User: The target is a glutaredoxin domain-containing protein from Peronosporaceae.

Target sequence: MNAQTCVVLTSSMVSIAEQKYQIGHLKQLLDGNKIAYTEVDCSLEENKETRNHYFEASGIRANYPQVFLQDPEGKDIQYIGSFKEIQVRTRHQRCVTSFHAARFLTAMHT

Starting minibinder: DFFLAMEIQIIFFKEDNKGDPEAVSLADELFSTLRELEDQGGKGEKEIKEKNKKEFLKVEKDKSLNDREKEIKVLKNKIEIAKKYL

Reply: Every structure and every effect on binding here is a computed prediction, not a measurement.

User: What does L4→M + R35→D do to the binder?

Reply: It brings a large predicted loss. L4, in the binder's first helix, rests against target T5 and L69, while R35, in the second, grazes target N33, K34 and I35. The variant cannot be placed reliably, so neither mutation can be singled out.

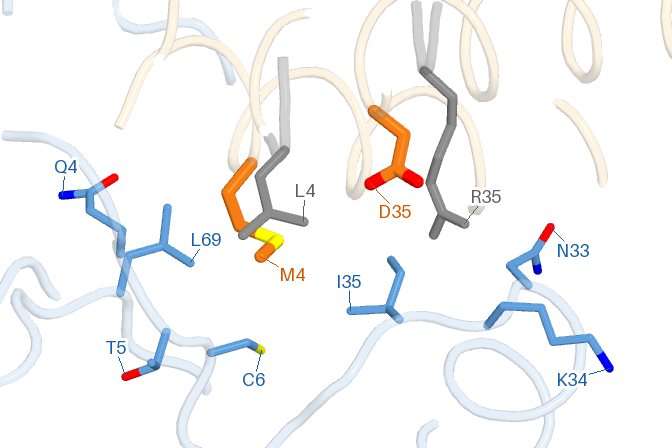
L4→M + R35→D near target T5, K34, I35 and L69, with old side chains gray, new ones orange and target residues blue. These views use one predicted model apiece and draw its polar contacts as dashes; a bond that most other predictions lack is treated as absent in the text.

User: What about E7→D?

Reply: It ranks far worse than the start. Binder E7, in the first helix, only brushes target I35, and with aspartate no dependable binding mode emerges. That faint contact does not explain so large a drop.

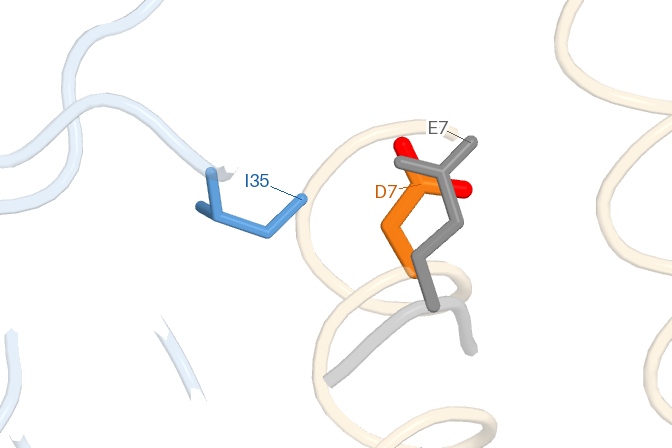
E7→D beside target I35.

User: And I11→W + N52→V?

Reply: The pair is predicted to be strongly deleterious. Binder I11 nestles against target L29, N33 and I35, while N52, in the third helix, makes no lasting contact. Tryptophan may be too bulky, but the variant's placement is too uncertain to tell.

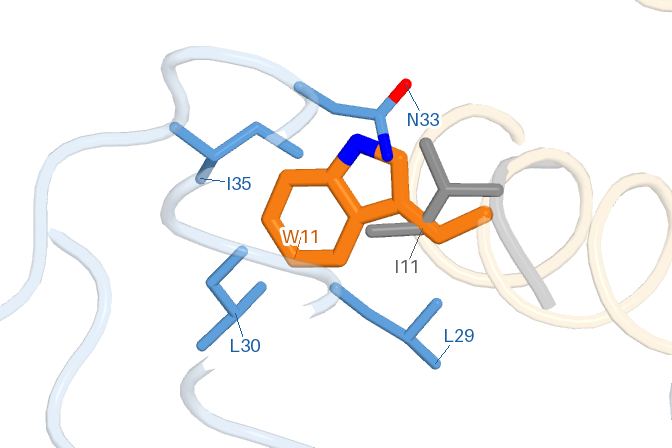
I11→W overlaid on the earlier pose, near target L29, N33 and I35.

User: How does A5→I fare?

Reply: It ranks worse. Binder A5 lightly touches target L69, I80 and M108. Isoleucine sits more firmly on L69, but binder F12 loses target L29, so the extra bulk may disturb how the first helix settles.

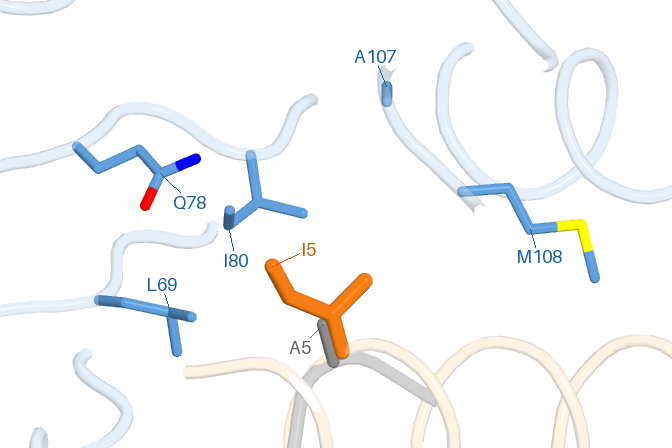
A5→I near target L69, I80 and M108.

User: What happens with D1→S?

Reply: This is a predicted gain and becomes the incumbent. Either residue at the binder's N-terminus makes a backbone hydrogen bond to target Q4. The binder shifts, however, bringing its L4 against target Q4, its I8 against target I86, and its E71 into a salt bridge with target R94. The benefit may come from this repositioning.

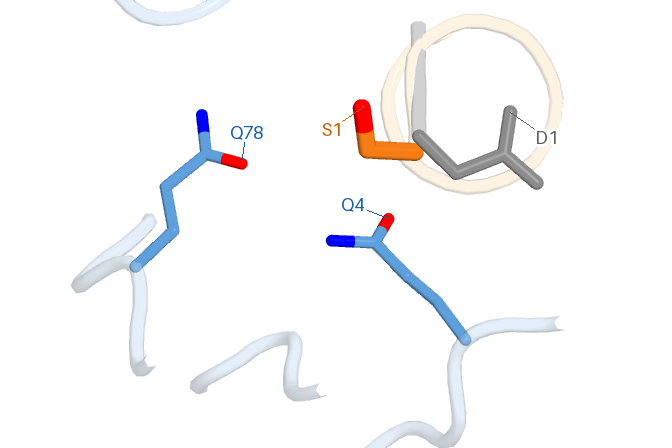
D1→S near target Q4 and Q78.

User: On that background, what about E7→L + E60→A?

Reply: The design ranks better, and both mutations carry forward. Binder L7 presses against target I35, which glutamate only skimmed, plausibly a better hydrophobic match. In the third helix, position 60 trades faint contacts with target Q93 and R94 for faint ones with T97 and A102. Binder L4 also gains target I35 and binder N17 hydrogen-bonds to R94, though some packing is lost elsewhere. Neither mutation can be credited alone.

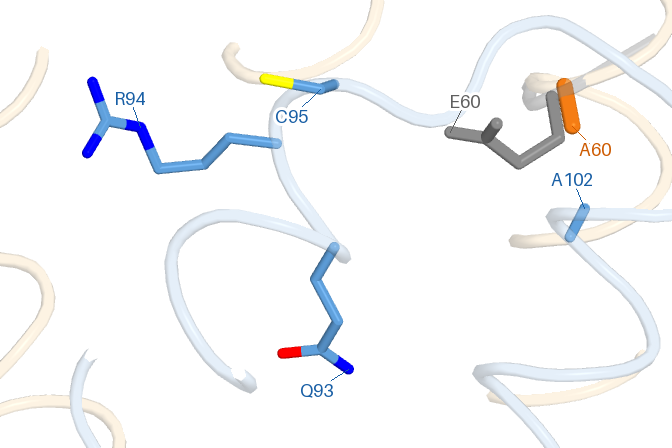
E60→A near target Q93, R94 and A102.

User: And L7→G + R35→I?

Reply: Together they are predicted to be harmful. Glycine gives up the contact with target I35 and may loosen the helix, and binder L4 loses that residue too. Isoleucine cannot replace the hydrogen bonds from binder R35 to the backbone of target N33 and K34.

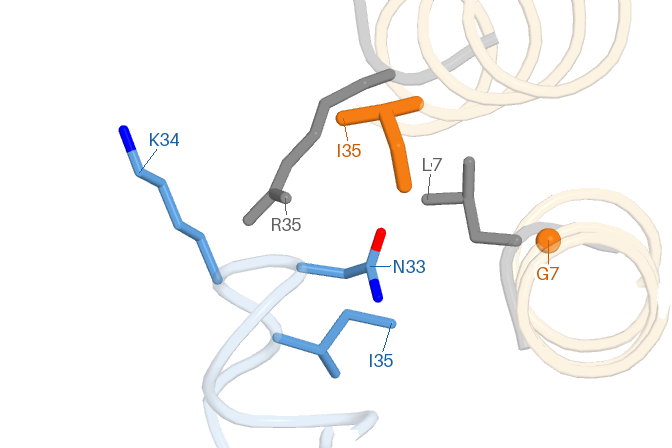
L7→G + R35→I beside target N33, K34 and I35.

User: What does L4→Q + N17→V give?

Reply: A large predicted loss. Binder L4 lies against target Q4, I35 and L69, whereas the polar glutamine hardly engages that patch. Valine drops the hydrogen bond from binder N17 to target R94. The binder moves, and its F12 loses target I86 and Q87.

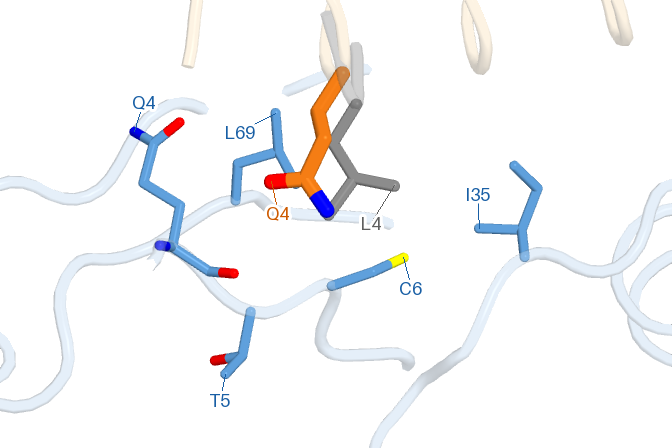
Binder L4→Q near target Q4, I35 and L69.

User: How about F12→L + N17→F?

Reply: That ranks far below the incumbent. Binder F12 fits among target L26, F83, I86, Q87 and T90, while leucine, in a shifted pose, meets G81 and F83. Binder F17 makes no stable contact, so the bond to target R94 goes as well.

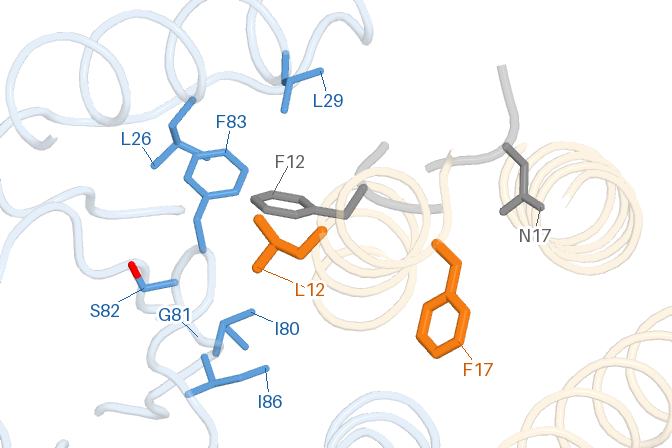
F12→L + N17→F with target L26, G81, F83 and I86.

User: And F31→Y + K61→Y?

Reply: The pair is predicted to be neutral and is not kept. In the binder's second helix, position 31 exchanges packing against target N33 and I35 for a hydrogen bond to the N33 backbone. Binder Y61 just reaches target H100. As the pose shifts, binder F2 gains target N2 and A3 while binder K14 loses its bond to N33, so the changes may cancel.

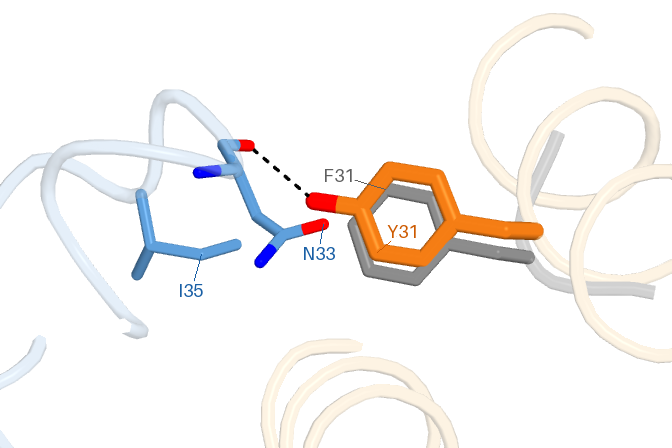
F31→Y beside target N33 and I35.

User: What about F12→L + S64→K?

Reply: A large loss is predicted. Binder L12 only grazes target L26, I80 and F83, and loop position 64 has no lasting contact with either side chain. The binder shifts, breaking its K14 hydrogen bond to target N33 and its D16 salt bridge to target R91.

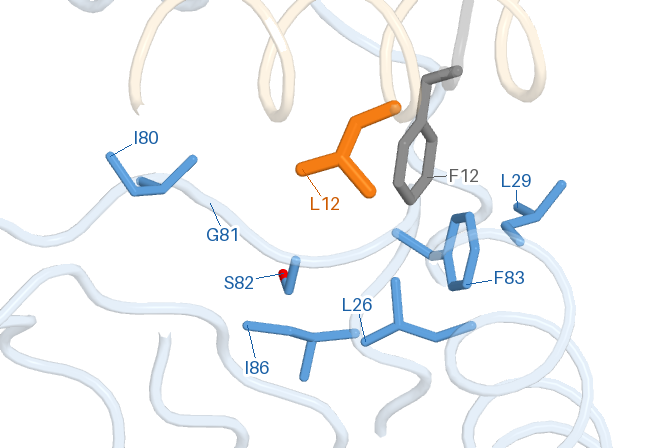
F12→L near target L26, I80 and F83.

User: And F12→L alone?

Reply: It ranks far worse, so this mutation suffices for a large predicted loss. Leucine again meets target G81 and F83, and the same links to target N33 and R91 disappear. The aromatic ring probably fills the space between target helices and holds the binder in register.

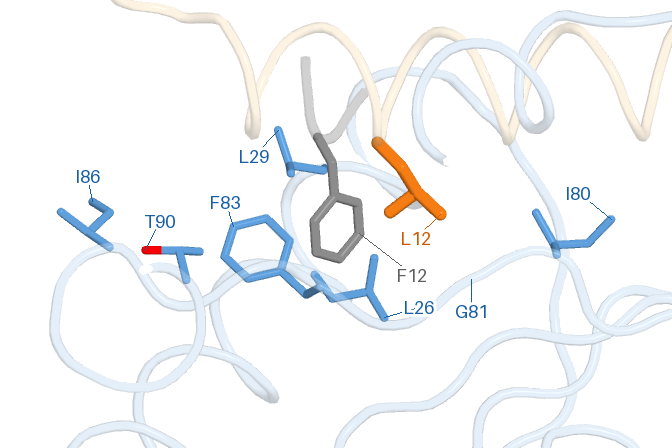
F12→L among target L26, G81, F83, I86 and T90.

User: What comes of I8→S + A60→Y?

Reply: It is predicted to be very harmful. Binder I8 lightly touches target C6, V67, L69 and I86; serine instead makes a backbone hydrogen bond to target T90. Binder Y60 finds no steady partner, and in the altered pose binder S1 and L4 lose target Q4. Serine may suit that greasy patch poorly, though its effect is not isolated.

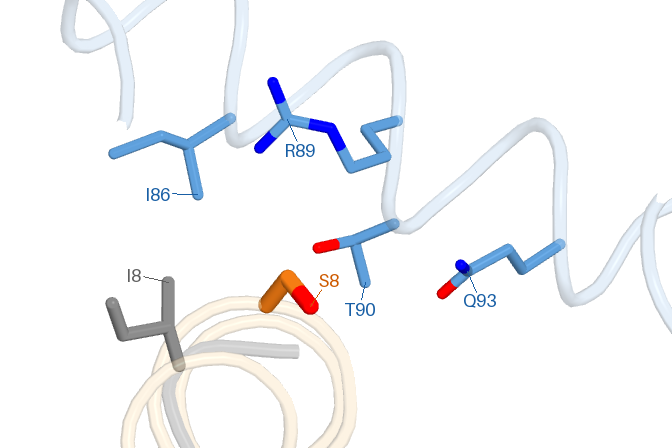
I8→S near target I86 and T90, with the old binder overlaid on the new pose.

User: How does F13→D compare?

Reply: It is predicted to be harmless, but no better, so the incumbent stays. Binder F13 leans on target R94. Aspartate forms a salt bridge with that arginine and contacts target T90, perhaps offsetting the lost hydrogen bond from binder N17 to R94.

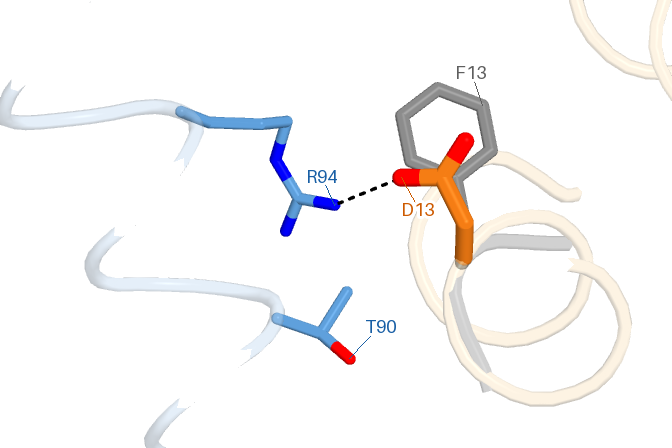
F13→D beside target T90 and R94.

User: And F56→L?

Reply: It ranks about the same and is not retained. Binder F56, in the third helix, only skims target Q93, so little seems to be lost when leucine makes no lasting contact.

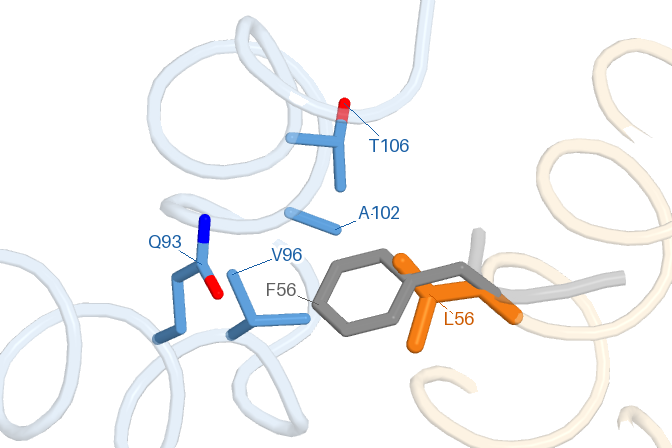
F56→L near target Q93 and V96.

User: What about S1→H + N17→V?

Reply: The pair is predicted to be beneficial and becomes the incumbent. Binder H1 keeps the backbone hydrogen bond to target Q4 and adds packing against A3. Binder V17 lies against target R94 instead of hydrogen-bonding to it, and binder D16 joins it there, although binder E15 loses target H25. Neither mutation is isolated, but valine's presence here suggests that L4→Q drove the earlier loss with N17→V.

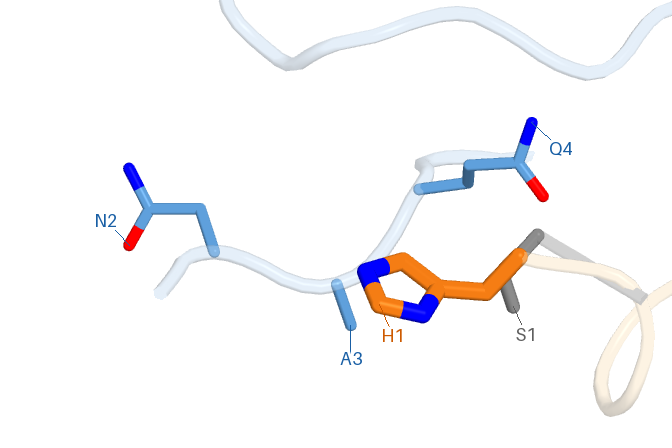
S1→H beside target N2, A3 and Q4.

User: Which design ranks best overall?

Reply: The one carrying D1→H + E7→L + N17→V + E60→A. It ranks far better than the start, with a confidently predicted interface.

Its sequence: HFFLAMLIQIIFFKEDVKGDPEAVSLADELFSTLRELEDQGGKGEKEIKEKNKKEFLKVAKDKSLNDREKEIKVLKNKIEIAKKYL

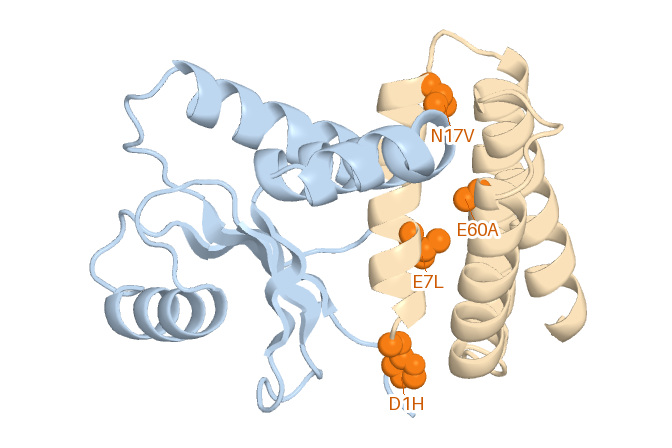
The whole final complex, with the target pale blue, the binder pale orange and side chains that differ from the start as orange spheres.

User: What does this target want from a binder?

Reply: The predictions favor a hydrophobic face on the binder's first helix. The clearest case is aromatic F12, among target L26, F83, I86, Q87 and T90. Binder L4, L7 and I11 surround target I35 with aliphatic side chains, though their support comes from paired mutations.

Polar contacts frame this core: a backbone hydrogen bond from binder position 1 to target Q4, hydrogen bonds from binder K14 and R35 to target N33, and salt bridges from binder D16 and E71 to target R91 and R94, respectively. Binder positions 13, 31, 56 and 61 tolerate the replacements tried.

The predictions disfavor leucine at binder position 12, aspartate at 7 and isoleucine at 5. Less certainly, they argue against replacing L4 or R35, and against glycine at 7, serine at 8 or tryptophan at 11.